# Shaping a minibinder against sarcosine/dimethylglycine N-methyltransferase

The binder covers a patch of strands and loops on a bacterial sarcosine/dimethylglycine N-methyltransferase, where hydrophobic side chains lie beside charged residues and exposed backbone.

Target sequence: MDKEYHSGRKTKKSLIYRLNRRTKEAIDSIEKHFSGSPSLILDLGAADGLMPGMIKNMYPSALCIGVESSKELIETNTDRRITLLHGNANNLTMDSNTVDIVLAAAVIEHMPDPEKFLREAKRALKPHGLIILTSPVPFREKAATMVGHLRDEQHCNEIIYLLISF

Starting binder, 63 residues: MPEPRIYLNVEIDGETINISVTPAELDALQDPEAEVSVLIDGTDERIGIKRRDIVNANNDRNQ

In silico complex, binder last:
């Protein structure tokens, strides 16, 4: 992710509004599609941890893990209720069928191999788990095509693609 | 059936140790004062760690 974009994120009203909107849509999707209360939520491209922190406010009993490739962004996090790990979302260091929810907000458009990214997220996901993706409008058609391919190959309804207009 | 694991690195006394944890073990580590017995990855040995010992995902672990 762009370092300058994230460094200004906490103080700019328009950026805070977009973050809040993405988080609300993710929570609404969890409430609509996930049975019960999630125990383990993984945020891919978690940046400085603001979104998983807001998710933790809604699901205080859930374990919230963020994976981020920028050590610099991770070091700006002060929310000790979440676990931010320096890692590669294209090669998650966890067993298959581990997490209840994967969140990937505004990250897939920056991945060099978006299909590998989605396959790793699906691998880490438990049966009946959810993948919740958001992407900007200009990336919409490409993201929808990739999600459609994964659903067709795996006959699953675990991938929820959210288009958030700004 | 073995529980799924998450593969992490801890740093203790300047040494990096590769560990694995279940989700329940990682959840217990959310208490910063808790010491949790975790598996040294690739062995049958365990080591007590605290949340502050965790430094990153085990990125060098090939899958």
């Amino acid at each position: 992710m762009d370092k300058e974009y994230h460094s200004g994120r906490k103080t700019k009203k328009s950026l805070i509004y977009r973050l809040n909107r993405r988080t609300k849509e993710a929570i609404d999707s969890i409430e609509k599609h996930f049975s019960g209360s999630p125990s383990l939520i993984l945020d891919l491209g978690a940046a400085d941890g603001l979104m998983p922190g807001m998710i933790k406010n809604m699901y205080p009993s859930a374990l919230c893990i963020g994976v981020e490739s920028s050590k610099e962004l991770i070091e700006t996090n002060t929310d000790r209720r979440i676990t931010l790990l320096h890692g590669n979302a294209n090669n998650l260091t966890m067993d298959s069928n581990t997490v209840d929810i994967v969140l990937a907000a505004a990250v897939i458009e920056h991945m060099p191999d978006p299909e590998k990214f989605l396959r790793e997220a699906k691998r880490a996901l438990k049966p009946h788990g959810l993948i919740i993706l958001t992407s900007p409008v200009p990336f919409r058609e490409k993201a929808a095509t990739m999600v459609g391919h994964l659903r067709d190959e795996q006959h699953c309804n675990e991938i929820i693609y959210l288009l958030i207009s700004f | 059936m073995p529980e799924p694991r998450i593969y992490l690195n801890v740093e203790i006394d300047g040494e990096t140790i590769n560990i694995s944890v279940t989700p329940a073990e990682l959840d217990a580590l959310q208490d910063p004062e808790a010491e949790v017995s975790v598996l040294i990855d690739g062995t049958d040995e365990r080591i007590g760690i605290k949340r502050r010992d965790i430094v990153n995902a085990n990125n060098d672990r090939n899958q």

All structures and outcomes here are computed predictions, untested by experiment. Each step applies two edits to the parent sequence, meaning the best design so far. Edits always refer to binder residues.

## The first helix, first strand and loops

Q: What do p.Asn9Gln and p.Gln30Thr do to the starting design?

A: Together they are predicted to improve binding, and both enter the parent sequence. In the binder's helix, Gln30 rests against target Leu63 and hydrogen-bonds to Thr83, whereas the shorter threonine meets target Arg81. Strand position 9 has no lasting contact either way, so threonine is the likelier contributor, though this step cannot separate them.

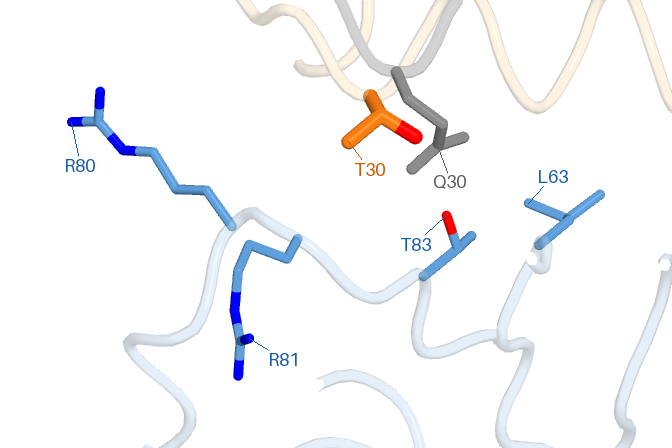
The p.Gln30Thr edit, with the old side chain gray, the new one orange, and target Leu63, Arg80, Arg81 and Thr83 blue. Throughout, dashed lines are the polar contacts of just the one model drawn; the text goes by what most predictions agree on, which may be fewer bonds.

Q: How does the design respond to p.Tyr7Phe with p.Arg51Asn?

A: Computed binding goes down sharply. The binder's strand residue Tyr7 lies along target Thr93, Met94 and Asp95, hydrogen-bonding to Thr93 and Asp95, while its loop residue Arg51 bonds to the target's Ile82 backbone. The variant cannot be placed reliably. Losing the hydroxyl, the arginine's reach or both may be responsible.

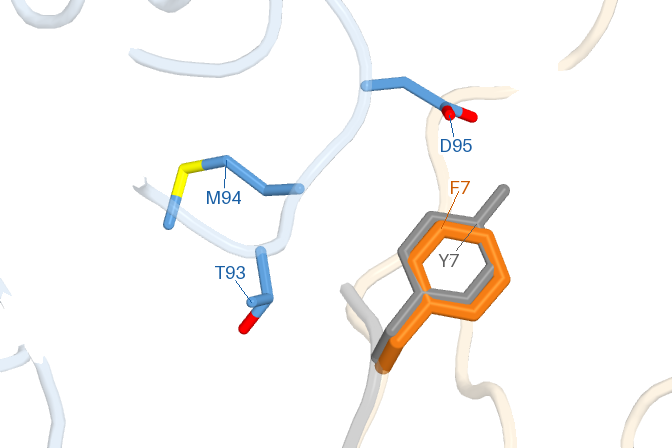
The p.Tyr7Phe edit, overlaid on the parent's pose beside target Thr93, Met94 and Asp95.

Q: What follows from p.Asp27Glu and p.Val55Glu?

A: Predicted binding is weaker. In the helix, Glu27 keeps the contact with target Leu63 and adds a salt bridge to Lys56. Loop position 55 only grazes the target with either residue, but nearby binder Asn56 and Asn59 lose hydrogen bonds as others form. That rearrangement may outweigh the salt bridge.

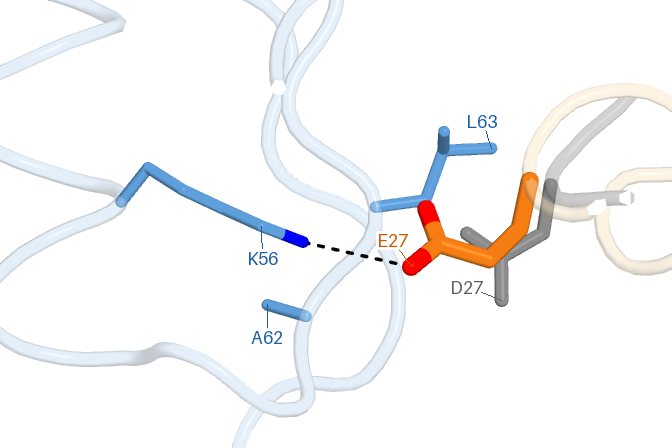
The p.Asp27Glu edit near target Lys56, Ala62 and Leu63.

Q: What happens with p.Thr30Met and p.Ala57Gly?

A: They are expected to reduce affinity greatly. Met30 trades target Arg81 for Leu63 and Ile82, loop position 57 loses its backbone hydrogen bond to target His86, and the binder shifts. Either methionine's bulk or glycine's flexibility could cause the movement.

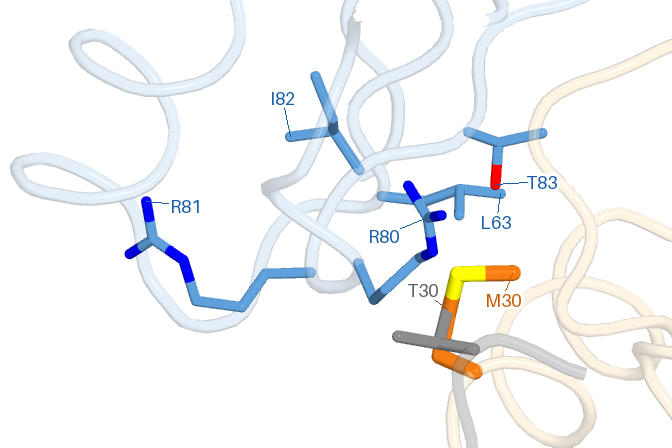
The p.Thr30Met edit among target Leu63, Arg81, Ile82 and Thr83.

## Around target Leu40 and the Thr93 to Thr98 loop

Q: How do p.Ile6Leu and p.Pro23Arg fare?

A: Predicted binding is far weaker, with no dependable bound arrangement. In the parent sequence, strand residue Ile6 sits against target Met94 and Thr98, and helix residue Pro23 against target Leu40. Leucine branches differently from isoleucine, and arginine brings length and charge to a nonpolar contact, so either could spoil the fit.

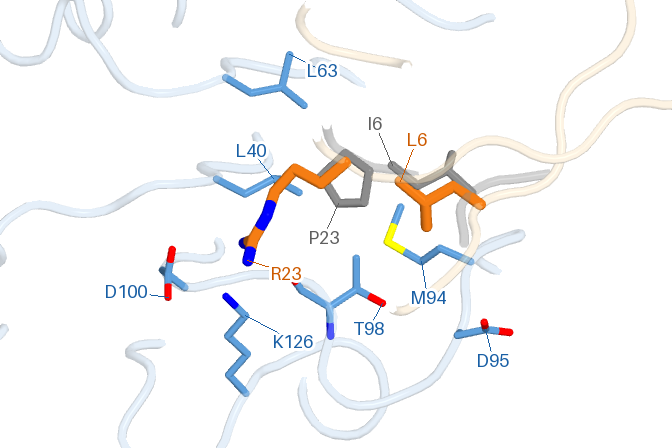
The p.Ile6Leu and p.Pro23Arg edits, overlaid on the parent's pose near target Leu40, Met94 and Thr98.

Q: And p.Tyr7Val together with p.Pro23Lys?

A: This pair is predicted to impair binding severely, leaving the binder's position uncertain. Valine probably cannot span target Thr93 to Asp95 as tyrosine does, and lysine would put a charge beside target Leu40.

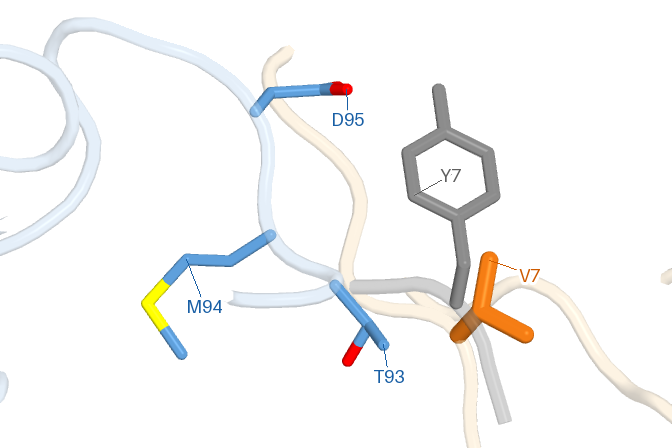
The p.Tyr7Val edit with target Thr93, Met94 and Asp95.

Q: What is the effect of p.Pro4Val and p.Val55Tyr, both in loops?

A: Computed binding falls steeply, and no trustworthy complex emerges. Binder Pro4 leans on target Thr98 and may stiffen the approach to the first strand. Val55 only brushes target His86, but a large ring there might crowd the loop. Both explanations remain open.

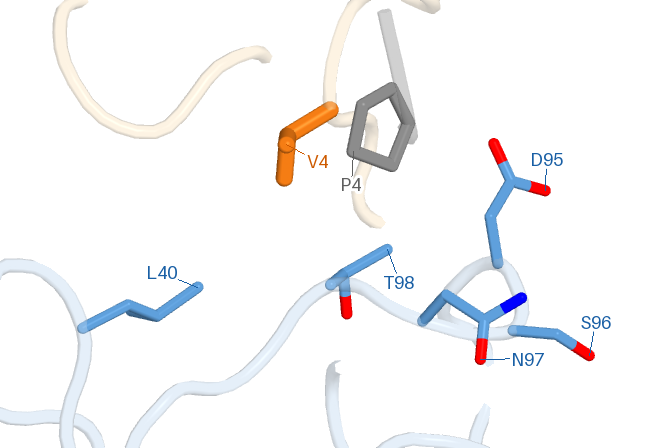
The p.Pro4Val edit near target Leu40 and Asp95 through Thr98.

## Along target Leu85 and its neighbors

Q: Where do p.Glu3Tyr and p.Asn59Phe lead?

A: To much weaker predicted binding. Loop position 3 scarcely reaches target Asp95 before or after. Binder Asn59 touches target Gly87 and hydrogen-bonds to the Asn88 backbone, whereas phenylalanine, lacking a polar side chain, merely skims Asn91 and Thr93. Binder Leu8 also leaves target Leu85, and new contacts elsewhere apparently fail to compensate.

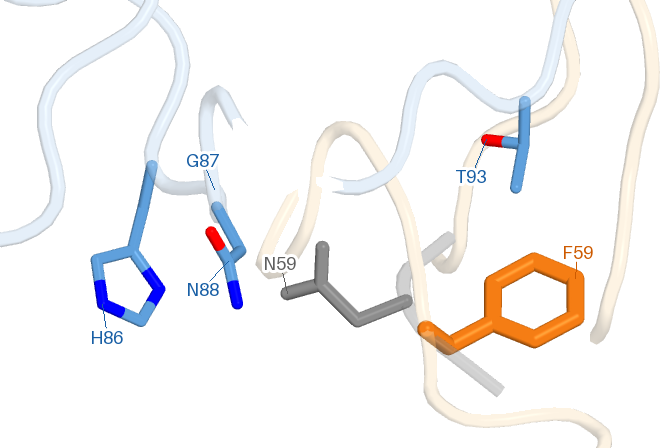
The p.Asn59Phe edit beside target His86, Gly87, Asn88 and Thr93.

Q: What comes of p.Leu8Phe and p.Thr30His?

A: They are expected to reduce affinity. In the strand, Phe8 loses leucine's hydrophobic contact with target Leu85. In the helix, His30 gives up target Arg81 and only grazes Arg80. The rings may fit less well than the smaller side chains they replace.

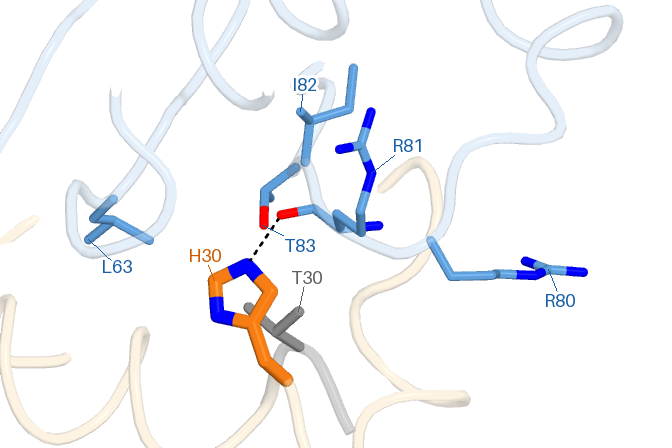
The p.Thr30His edit with target Leu63 and Arg80 through Thr83.

Q: How does p.Ile6Leu behave alongside p.Pro23His?

A: Computed binding drops a long way. The binder has no reliable placement, so its contacts with target Leu40, Met94 and Thr98 cannot be followed. All three replacements of Pro23 accompany large losses, suggesting that its compact ring suits Leu40, but each comes with a strand edit that could be responsible.

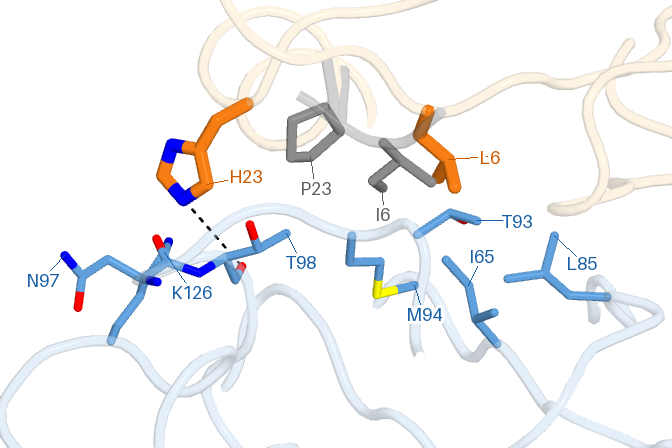
The p.Ile6Leu and p.Pro23His edits, with target residues including Ile65, Leu85, Met94 and Thr98.

## Around target Arg80 to His86

Q: What do the loop edits p.Arg51Lys and p.Asn56Gly bring?

A: Predicted binding is stronger, and both join the parent sequence. Lys51 keeps the hydrogen bond to the target's Ile82 backbone, adds one to the Arg80 backbone and lies against Thr83. Its amino group plausibly suits these carbonyls. Gly56 gives up asparagine's bond to target His86 but may let the loop settle more easily. Neither edit can take sole credit.

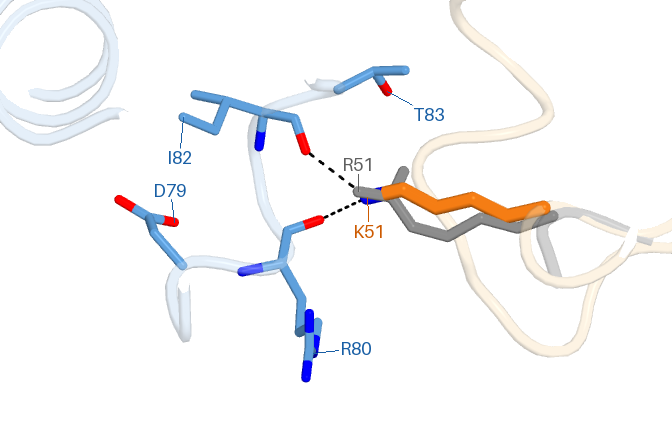
The p.Arg51Lys edit beside target Asp79, Arg80, Ile82 and Thr83.

Q: What if p.Arg5Glu accompanies the reversal p.Lys51Arg?

A: The pair is predicted to impair binding greatly, and no convincing pose remains. Binder Arg5 holds target Asp95 through backbone hydrogen bonds, and glutamate could repel that aspartate. Earlier parent sequences accommodate Arg51 at target Ile82, which points toward Glu5, although they lack Gly56.

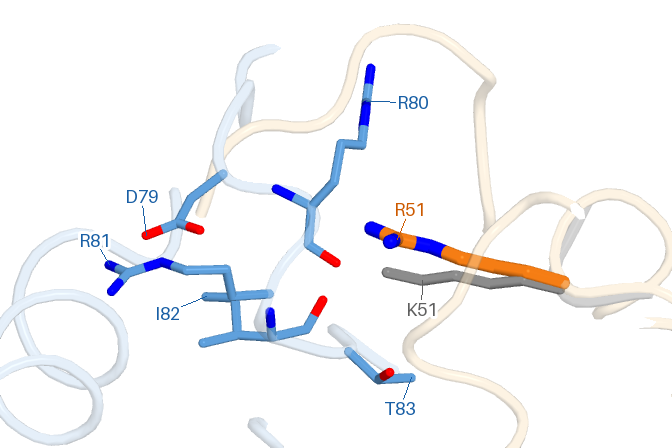
The p.Lys51Arg edit, overlaid on the parent's pose near target Asp79 through Thr83.

## The binder's outer surface, helix face and tail

Q: How do p.Glu15Lys and p.Arg61Gln affect the design?

A: Computed binding goes up, and both edits are carried forward. Neither position 15, in the second strand, nor position 61, in the tail, touches the target consistently before or after. The contacts do not explain this gain.

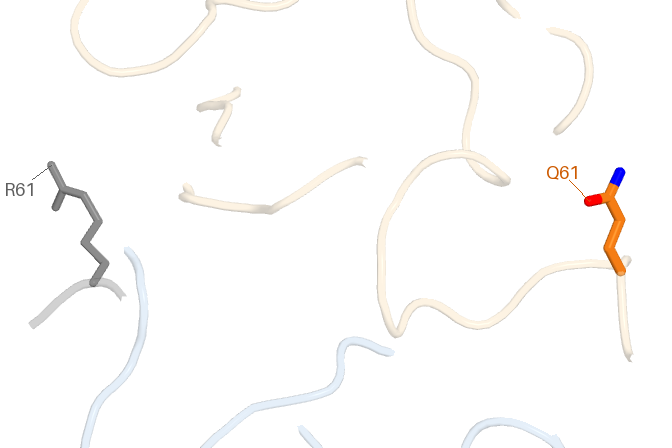
The p.Arg61Gln edit, with the old binder overlaid on the new pose and no target residue near enough to draw.

Q: What results from p.Arg5Tyr and p.Leu26Phe?

A: Predicted binding is weaker. Tyr5 preserves the backbone bonds to target Asp95. In the helix, Phe26 keeps target Leu63 and Ile65 and also reaches Thr83 and Leu85, but binder Ile6 loses target Met94. The added bulk may gain contact in one place by loosening it in another.

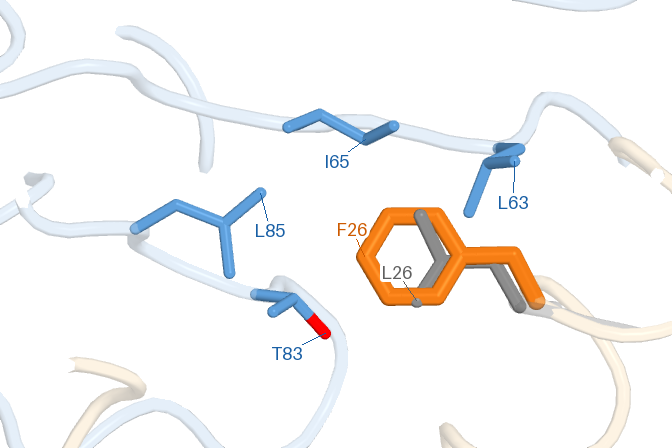
The p.Leu26Phe edit among target Leu63, Ile65, Thr83 and Leu85.

Q: How does the tail take p.Asp60Trp and p.Asn62Leu?

A: These edits are expected to reduce affinity markedly. Binder Asp60 forms a salt bridge with target Arg80 and Asn62 brushes target Glu75, but neither hydrophobic replacement finds a stable partner. The parent's hydrogen bonds from Gly56 to target His86 and from Asn58 to target Asn77 also disappear, suggesting that the charge pair helps position the loop.

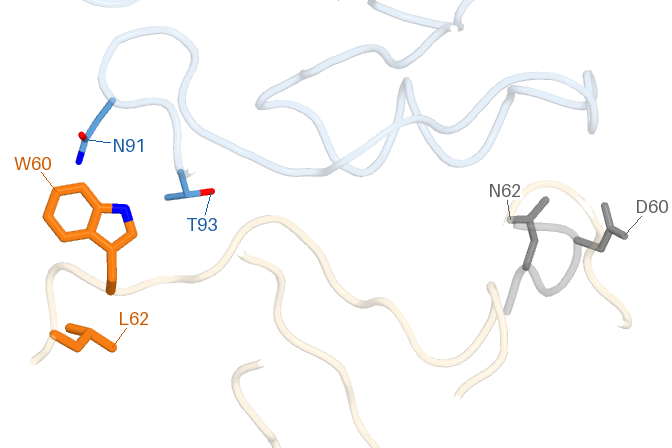
The p.Asp60Trp and p.Asn62Leu edits, with the old binder overlaid on the new pose and target Thr93 and Asn91 drawn.

Q: What about p.Asp27Glu with p.Asp60Glu?

A: Predicted binding is about the same, and the parent sequence stays. Glu27 still meets target Leu63, and Glu60 retains the salt bridge to target Arg80. Both sites seem to tolerate a longer acid, hinting that p.Val55Glu drives the earlier loss involving Glu27, though the backgrounds differ.

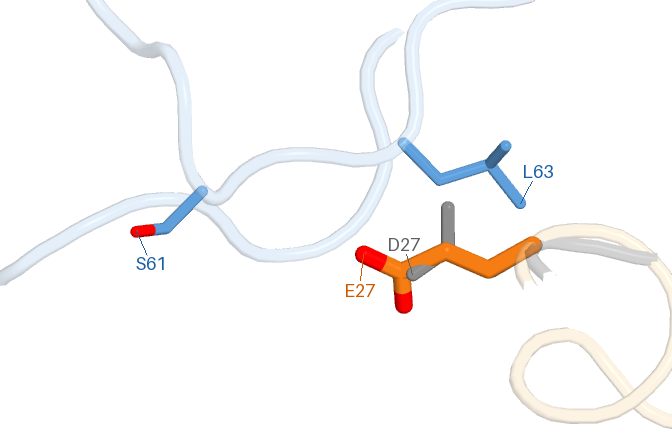
The p.Asp27Glu edit beside target Ser61 and Leu63.

## The whole interface

The best design carries p.Asn9Gln, p.Glu15Lys, p.Gln30Thr, p.Arg51Lys, p.Asn56Gly and p.Arg61Gln. Its predicted binding is far stronger than that of the start, and its interface is modelled with confidence.

Final sequence: MPEPRIYLQVEIDGKTINISVTPAELDALTDPEAEVSVLIDGTDERIGIKKRDIVGANNDQNQ

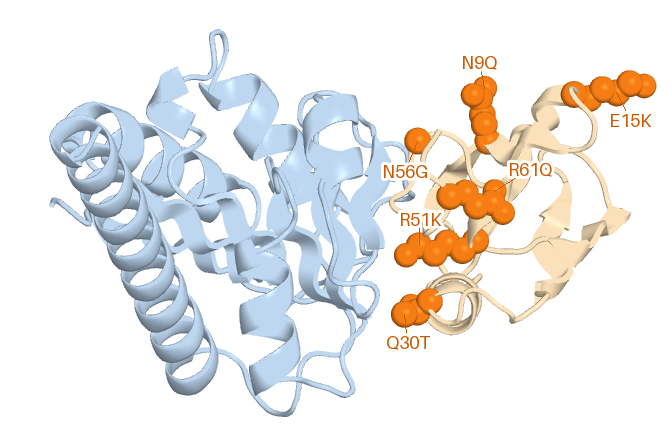
The final complex, with the target pale blue, the binder pale orange and side chains that differ from the start as orange spheres.

The predictions favor keeping binder Pro4 through Tyr7 along the target's Thr93 to Thr98 loop, with backbone hydrogen bonds from positions 5 and 7, isoleucine at 6 and tyrosine at 7. They also favor modest nonpolar side chains on the hydrophobic patch: Leu8 on target Leu85, Pro23 on target Leu40, and Leu26 on target Leu63 and Ile65.

Around that patch, the favored binder has compact Thr30 against target Arg81, Lys51 at the target's Ile82 backbone, and an acid at 60 for target Arg80. Its Gly56 and Asn58 pair with the backbone of target His86 and Leu84, respectively.

Because the edits come in pairs, warnings about single positions are tentative. The predictions discourage rings at 8, 26 and 59, bulk at 30, large polar residues at 23, acids at 5 and 55, and hydrophobic replacements at 60 and 62.